Side-chain swaps in a nanobody against the Lon N-terminal domain

The starting design was a nanobody of 122 residues, and the prediction could not say with confidence where it sat on its target, the N-terminal domain of Lon protease from Fervidobacterium nodosum. Every structure and binding effect described here was inferred by computation, not observed in an experiment.

The target sequence: LPAIAMRSNMVIFPNTVVPFYVGREISLMALEEAMEKTNQIVFVVNQKDPAVETPTEKDLYKVGTIVRIIQVGKLPDETFKVLVEGIARAKWIKNVGEKFFKFEIEILRTRYGKSKRLIALMRMVKEELHKYVQYSRKIPPETLMLLEDVDNPDVFADIAASLCPGNIEEKQQLLEIVHPANRLERILDILARET

The starting nanobody: QLQLVESGGGLVQPGGSLRLSCEASGFTLSPFAMGWYRQAPGKQRELVAFIPRTGGAYYADSVKGRFTISRDNAKNTVYLQMNSLRPEDTAIYYCATIFTGPGEDDGENRYWGKGTPVTVSS

The two are predicted to dock like this:
Amino acid sequence: LPAIAMRSNMVIFPNTVVPFYVGREISLMALEEAMEKTNQIVFVVNQKDPAVETPTEKDLYKVGTIVRIIQVGKLPDETFKVLVEGIARAKWIKNVGEKFFKFEIEILRTRYGKSKRLIALMRMVKEELHKYVQYSRKIPPETLMLLEDVDNPDVFADIAASLCPGNIEEKQQLLEIVHPANRLERILDILARET
Amino acid sequence: QLQLVESGGGLVQPGGSLRLSCEASGFTLSPFAMGWYRQAPGKQRELVAFIPRTGGAYYADSVKGRFTISRDNAKNTVYLQMNSLRPEDTAIYYCATIFTGPGEDDGENRYWGKGTPVTVSS
Repeated sequence: LPAIAMRSNMVIFPNTVVPFYVGREISLMALEEAMEKTNQIVFVVNQKDPAVETPTEKDLYKVGTIVRIIQVGKLPDETFKVLVEGIARAKWIKNVGEKFFKFEIEILRTRYGKSKRLIALMRMVKEELHKYVQYSRKIPPETLMLLEDVDNPDVFADIAASLCPGNIEEKQQLLEIVHPANRLERILDILARET
Repeated sequence: QLQLVESGGGLVQPGGSLRLSCEASGFTLSPFAMGWYRQAPGKQRELVAFIPRTGGAYYADSVKGRFTISRDNAKNTVYLQMNSLRPEDTAIYYCATIFTGPGEDDGENRYWGKGTPVTVSS
């Protein structure tokens, strides 16, 4: 898959819909490849150091997100606003591209049951997010309505991870946790610290 | 390019009805939860109604039973049916997309339309 290295202040999770901007020529080439040859599918992965202008593979985290491009809009300054839907967490295996990143990809999945523990974790995370939103006042309270009818634990955990506070390293850690119960436990730890 | 355009506002008498429309151009609404907000003069913008991608709608207490939000993804449009209007419903009404994570602009997670004014007056 073509791949975009992000210098961003955010991590894109599966099951989320978010915008981001693309400006570097290496990233534009990957975007064009996705639109023309890979059915609007691209791999996104964060740089470990956002100050690196021309990254190599070792400048990237290993785990990123396969996204579907919903919309691309060209801006006056030749950057592009890209709207994406997160599809799956994945790790890259090797770079097979020359002028831009193209990665061989392994999708990260695990099987799980809806245990009593998992259901309790979902409820606890929902309660702690309500407290965090009231305390921080940074997130509009209606944003929590996105979780109200979510029954799927993996979807719930990814939406919660996207809303959860934390620096880029902590968010990247959440992306790397494949089992939703373990991801929800880590989210609870982060939320407890912030409240 | 990427636009939300509200329409259907205007002047109406108390007890009357209006139907607001919000049409997206340049992008597809179906992946988004959508909201209607309003801002009265001198007040902060407040949520009026919220419709998720799937599932049931939510309403502010002040409008429950009077307002109905709906969506038509085939027409790329979200609606707000406003019945039994009161003078306190006077405001500029905005629709918004709602992202599932923080946006890039200081945590703003909504993309806004331009607004349509509604005046409820005798």

Residues are numbered sequentially along each chain, without an antibody numbering scheme, and belong to the nanobody unless assigned to the target. Each mutant was compared with the parent sequence, meaning the best design up to that point.

1. R110Q, in CDR3, was predicted to impair binding. The swap replaced a positive side chain with a neutral amide, but neither version could be placed reliably on the target, so no contact explained the result. The starting design remained the parent sequence.

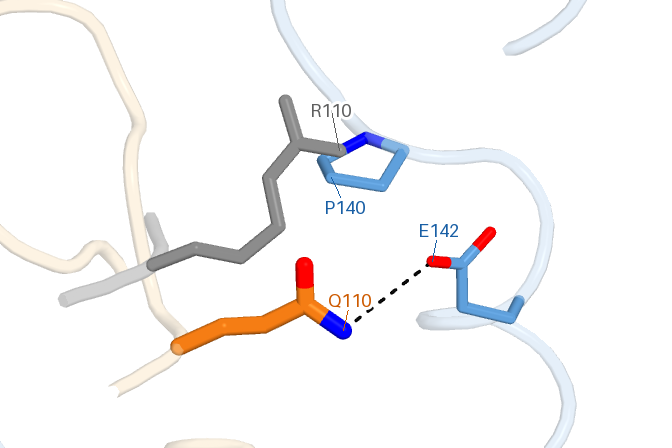
R110Q with target P140 and E142, showing the old side chain in gray, the new one in orange and target residues in blue. In every panel, a dashed line is a polar contact in that particular model; only those that persist from model to model count as bonds in the text.

2. F32I in CDR1, with F99P and E108D in CDR3, came out ahead in the prediction. The nanobody now had a definite seat: I32 rested against target I70, and the P99 backbone hydrogen-bonded to target T143, while D108 found no lasting partner. Shedding bulky rings and stiffening CDR3 may have let the loops settle, though no single swap could be credited. All three were carried forward.

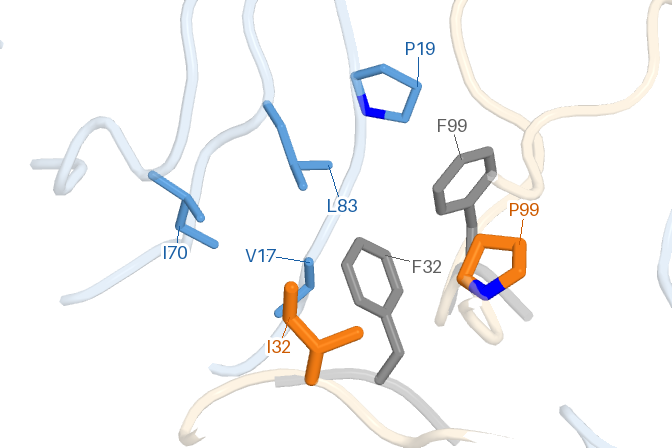
F99P and F32I with target V17, P19, I70 and L83.

3. P102A, alone in CDR3, was predicted to boost binding. Proline had only grazed target I139 and S162, whereas alanine made a backbone hydrogen bond to that serine. Replacing proline frees a backbone NH and relaxes the chain, which plausibly allowed the bond. T100 lost its contact with target T16, but A102 entered the parent sequence.

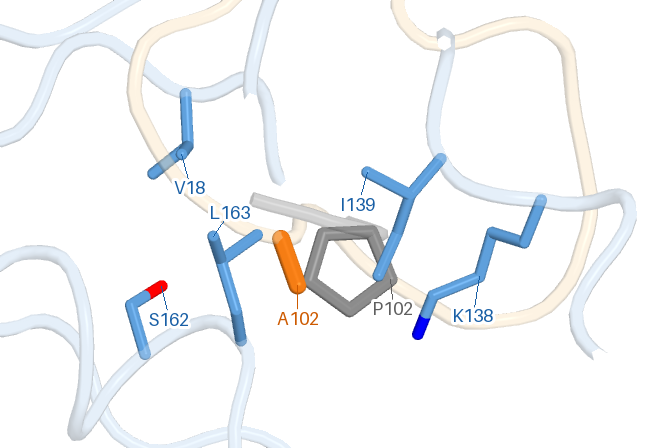
P102A with target I139, S162 and L163.

4. The mutant carrying T28N in CDR1 and I98V and R110Y in CDR3 was predicted to bind more tightly. R110 had formed a salt bridge with target E142; tyrosine lay against that glutamate, hydrogen-bonded to it and added a backbone bond to target K81. V98 kept target E142 but let go of target L146, and residue 28 still just brushed target I70. New hydrogen bonds also joined D108 to target Y21 and Y111 to the backbone of target K81 and L83, suggesting a better-seated CDR3. All three swaps stayed.

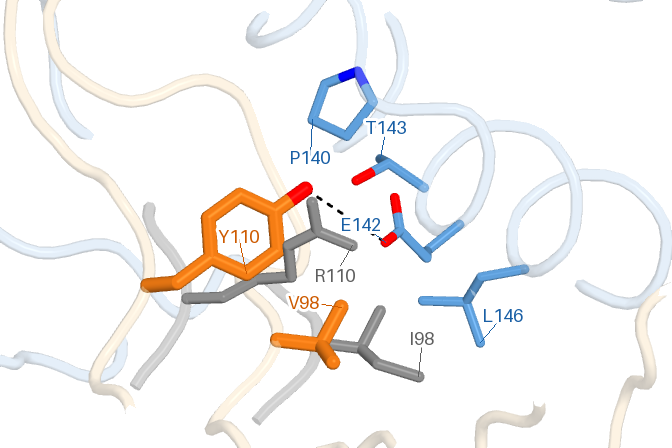
R110Y and I98V with target P140, E142, T143 and L146.

5. P52I in CDR2, with G103A and E104A in CDR3, was expected to hurt. I52 retained the contact with target L146, A103 remained marginal, and A104 met target P140 where glutamate had met target M10 and Y21. Elsewhere, V98 left target E142 and P99 lost its bond to target T143, which may have outweighed T100 regaining target T16. The parent sequence was unchanged.

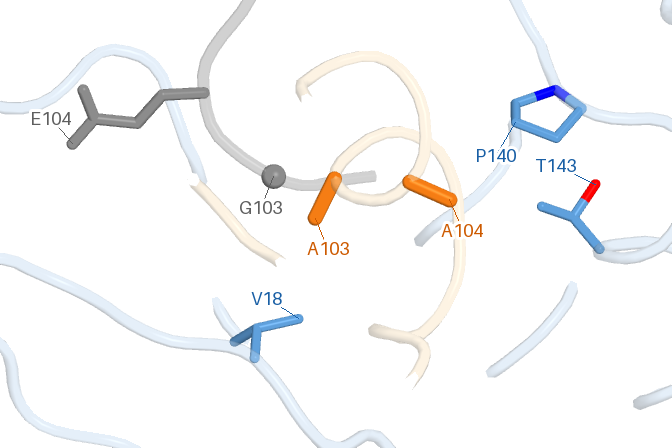
E104A and G103A with target V18, P140 and T143, the old binder superimposed on the new pose.

6. R53K in CDR2, with E104A and D106P in CDR3, was predicted to improve binding. Lysine preserved the salt bridge to target E85, A104 kept only a light touch on target M10, and P106 leaned on target K138 where aspartate had been unengaged. T100 nestled among target T16, V17 and I159, although hydrogen bonds from T100 to target V17 and from the D108 backbone to target Y21 were lost. A stiffer, less acidic loop may have fitted better. All three were adopted, including E104A, which had just appeared in a losing combination.

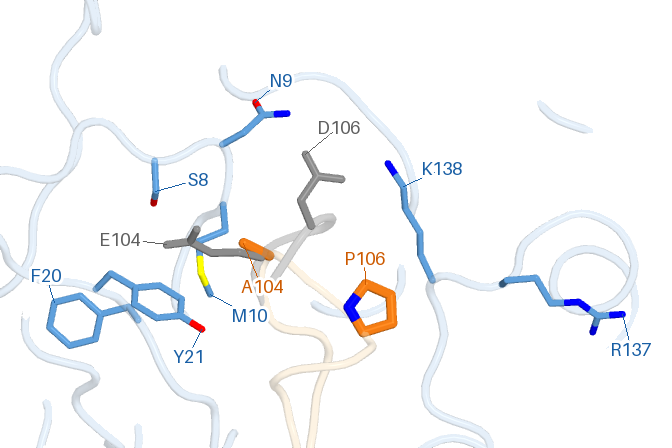
E104A and D106P with target M10, Y21, R137 and K138.

7. P31Y in CDR1, with G103N and Y110N in CDR3, came out far behind in the prediction. Y31 added target R68 to the existing contact with target I70, and N103 only skimmed the surface. N110 gave up both the packing and the hydrogen bond that tyrosine had made with target E142, while I32 lost target I70. Asparagine's short reach at 110 was a plausible cause, though not an isolated one. The mutant was dropped.

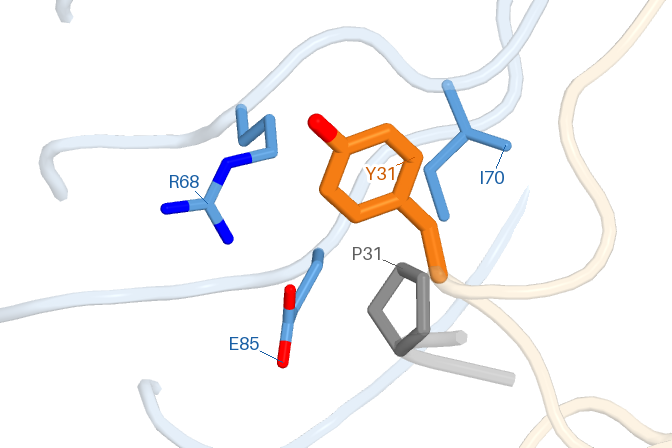
P31Y with target R68, I70 and E85.

8. Together, F50Y in CDR2 and T100V and A102Y in CDR3 were predicted to diminish binding. Residue 50 moved from target E142 and M145 to target L146. Valine, shaped much like threonine, kept the contacts at 100 and added target L146. Y102 lay against target I139 and L163 but lacked the backbone bond to target S162, perhaps because its ring held the loop away. None of these swaps was kept.

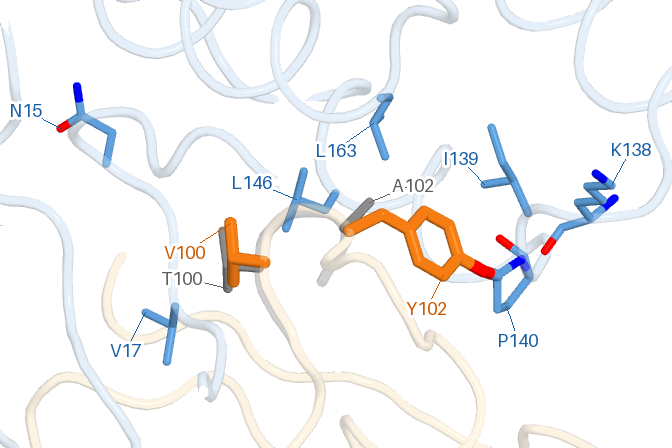
T100V and A102Y with target V17, I139, L146 and L163.

9. With P99L alone, the nanobody was predicted to bind more weakly. Proline had sat against target P140, its backbone bonded to target T143; leucine turned instead to target V17, P19 and L83. F50 and V98 both lost target E142, and P52 lost target L146. The new hydrophobic contacts apparently did not repay the loss of the CDR3 shape that proline supported, and P99 stayed.

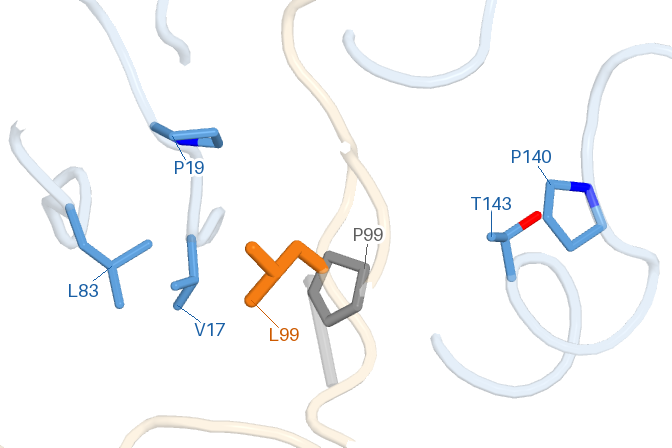
P99L with target V17, P19, L83, P140 and T143.

10. F27G, F50Y and P99D, one in each CDR, were predicted to impair binding severely. In the parent sequence, F27 had covered target I70 and Q71, F50 target E142 and M145, and P99 target P140. The mutant no longer had a dependable position on the target. Removing a ring and putting a charge into a largely nonpolar spot could each have contributed, but the contacts could not apportion blame. It was discarded.

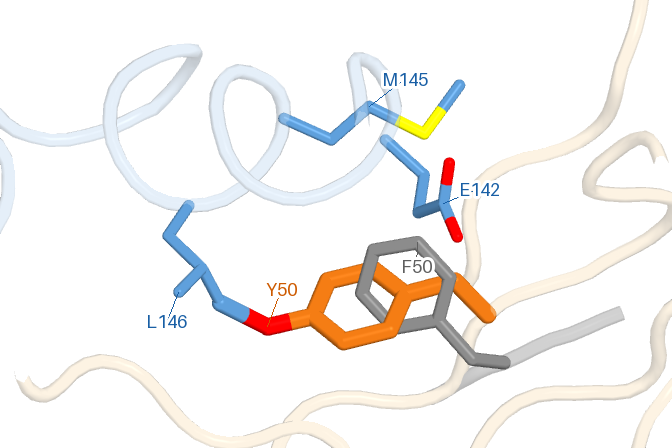
F50Y with target E142, M145 and L146.

11. K53R in CDR2, with A102P and P106E in CDR3, was expected to hurt greatly. The old residues had engaged target E85, S162, L163 and K138, whereas the new complex was too uncertain to read. Arginine at 53 had made the salt bridge before, so suspicion fell more on CDR3, where A102P undid a swap favored on its own. The parent sequence stood.

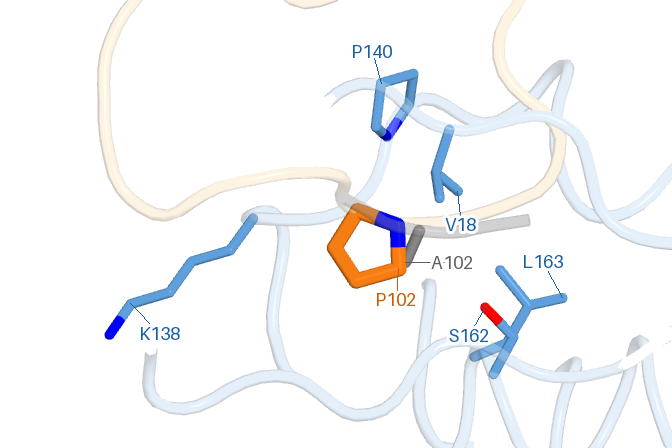
A102P with target V18, S162 and L163.

12. The mutant with F50L and K53G in CDR2 and Y110L in CDR3 was predicted to bind far more weakly. Glycine erased the salt bridge to target E85, and both leucines abandoned target E142: L50 went to target L146, and L110 to target Q71, K81 and L83. The nanobody sat differently, and framework Y37 lost its hydrogen bond to target E142. These acidic residues seemed to help hold the orientation. Nothing was carried forward.

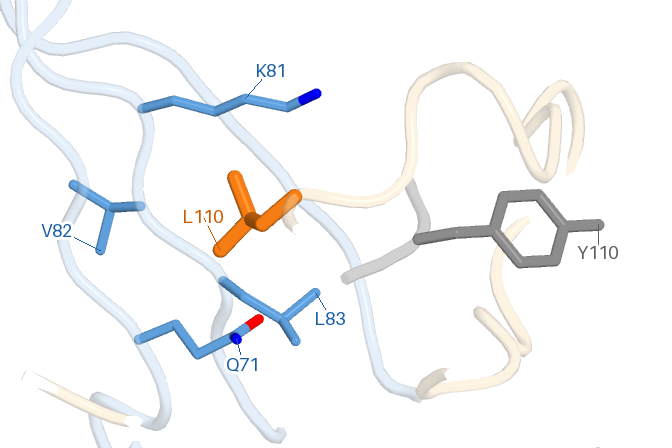
Y110L with target Q71, K81, V82 and L83, the old binder superimposed on the new pose.

13. I32L, Y58K and G103A, one in each CDR, left predicted binding about level. L32 touched target I70 more loosely than isoleucine had. Y58 had spread over target M145 and L146, hydrogen-bonding to target D149 and the methionine's backbone; lysine kept the methionine contact and formed a salt bridge with the aspartate. A103 reached target P19, while T100 lost packing. Gains and losses seemed to cancel, and the parent sequence was retained.

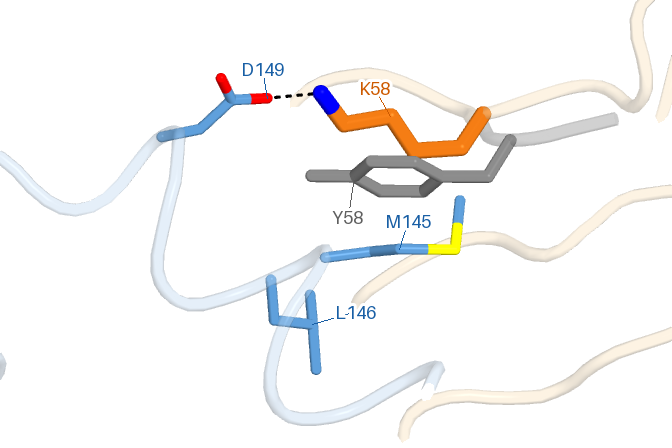
Y58K with target M145, L146 and D149.

14. A102P, A104E and G107R, all in CDR3, were predicted to diminish binding sharply. E104 gained a hydrogen bond to target S8, and residue 107 remained without a stable partner. P102, however, lacked alanine's backbone bond to target S162, and P99 came away from target P140 and T143. This again fitted the idea that proline at 102 distorted the loop. The swaps were set aside.

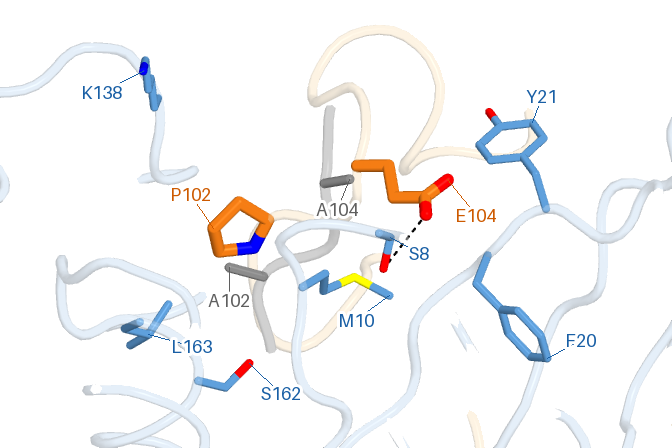
A102P and A104E with target S8, M10, S162 and L163.

15. P52K and Y58K in CDR2, with V98I in CDR3, came out behind in the prediction. Both lysines formed salt bridges with target D149, while residues 52 and 98 kept target L146 and E142, respectively. Gone were the tyrosine's broad contact and the G101 backbone bond to target T143. A second lysine on the same aspartate may have added too little to compensate. The parent sequence stayed.

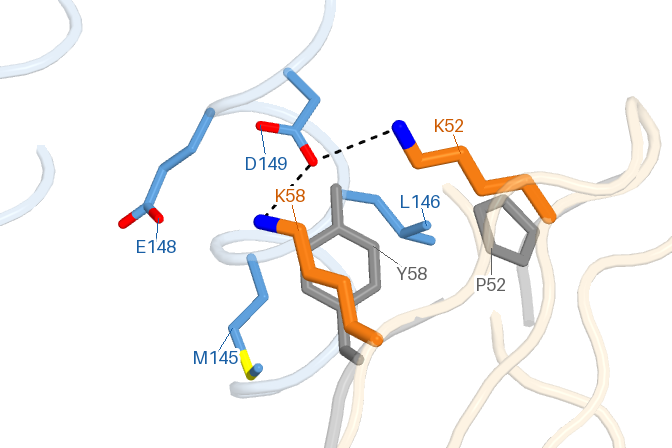
Y58K and P52K with target M145, L146, E148 and D149.

16. Y58F in CDR2, with G101F and D108L in CDR3, was expected to hurt badly. F58 kept target M145 but none of tyrosine's hydrogen bonds. F101 pressed on target V18 and P19 in place of glycine's backbone bond to target T143, and L108 lost aspartate's bonds to target Y21 and K81. Each swap removed polar contacts, so any could have contributed, and none was retained.

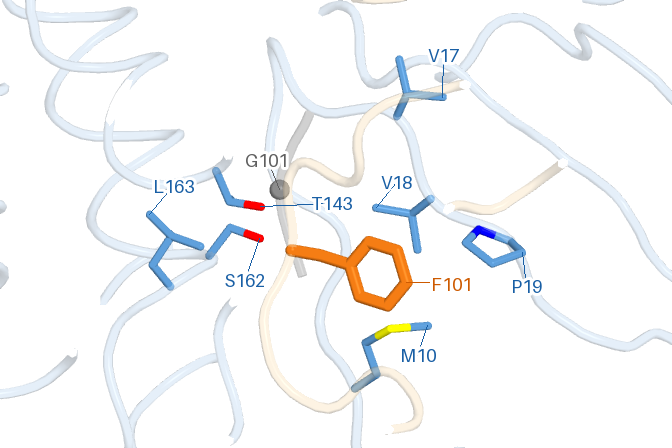
G101F with target V18, P19 and T143.

17. Y58K in CDR2, with G103A and A104E in CDR3, made little difference to predicted binding. K58 again traded tyrosine's contacts for a salt bridge with target D149. Residues 103 and 104, formerly peripheral, engaged more closely, A103 with target P19 and E104 with target S8, N9 and M10. T100 lost its packing against target T16, V17 and I159, possibly offsetting those gains. The parent sequence was not replaced.

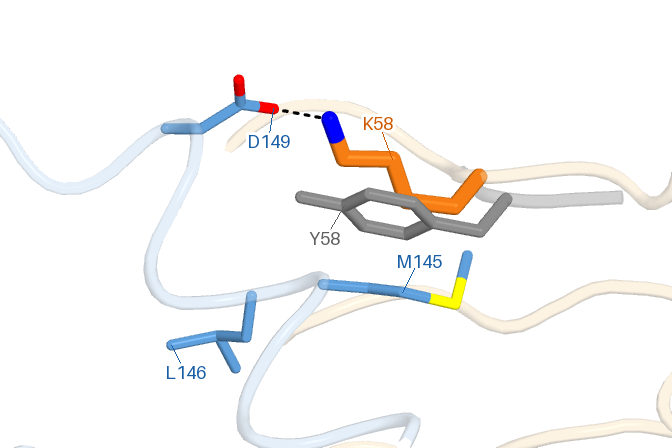
Y58K with target M145, L146 and D149.

18. G101Y, alone in CDR3, was predicted to impair binding greatly. Like phenylalanine before it, tyrosine lay on target V18 and P19 and forfeited the backbone bond to target T143. Neighboring T100 lost its backbone pairing with target V17 and its packing on target V17 and I159. A ring here apparently pushed the loop out of its close fit, so glycine stayed.

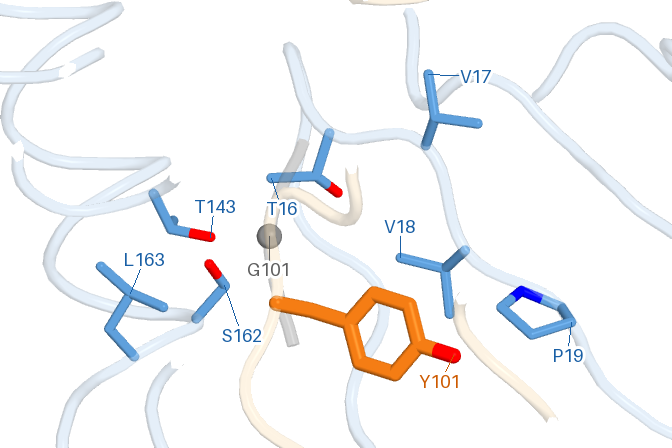
G101Y with target V17, V18, P19 and T143.

The best design overall was mutant 6, carrying T28N, F32I, R53K, I98V, F99P, P102A, E104A, D106P, E108D and R110Y. It came out far ahead of the start in the prediction, with an interface modelled at moderate confidence.

Its sequence: QLQLVESGGGLVQPGGSLRLSCEASGFNLSPIAMGWYRQAPGKQRELVAFIPKTGGAYYADSVKGRFTISRDNAKNTVYLQMNSLRPEDTAIYYCATVPTGAGADPGDNYYWGKGTPVTVSS

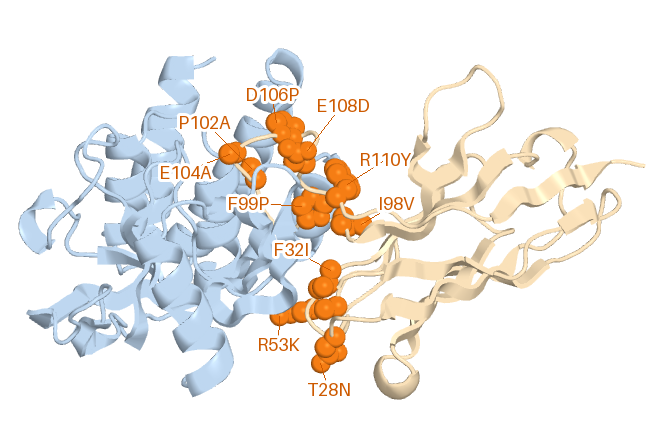
The whole final complex, with the target in pale blue, the binder in pale orange and side chains that differ from the start as orange spheres.

Against this target, the predictions favored a compact CDR3 whose backbone could reach the surface. Single swaps gave the clearest evidence: proline at 99 and glycine at 101, both bonded to target T143, and alanine at 102, bonded to target S162. Within that stretch, T100 paired with the strand at target V17.

Around this core, on the less certain evidence of combined swaps, the predictions favored aromatic side chains at 50 and 110 beside target E142, with Y110 also supplying a hydrogen bond. They also favored a positive residue at 53 facing target E85, hydrophobic CDR1 residues over target I70, and aspartate at 108 near target Y21 and K81. Position 58 appeared to accept tyrosine or lysine opposite target D149, and 104 alanine or glutamate.

The predictions argued against rings at 101, proline at 102, leucine at 99, and combinations that stripped target E142 or E85 of their partners. Extra hydrophobic contacts or salt bridges did not improve predicted binding when the backbone bonds from 99, 101 or 102 were lost.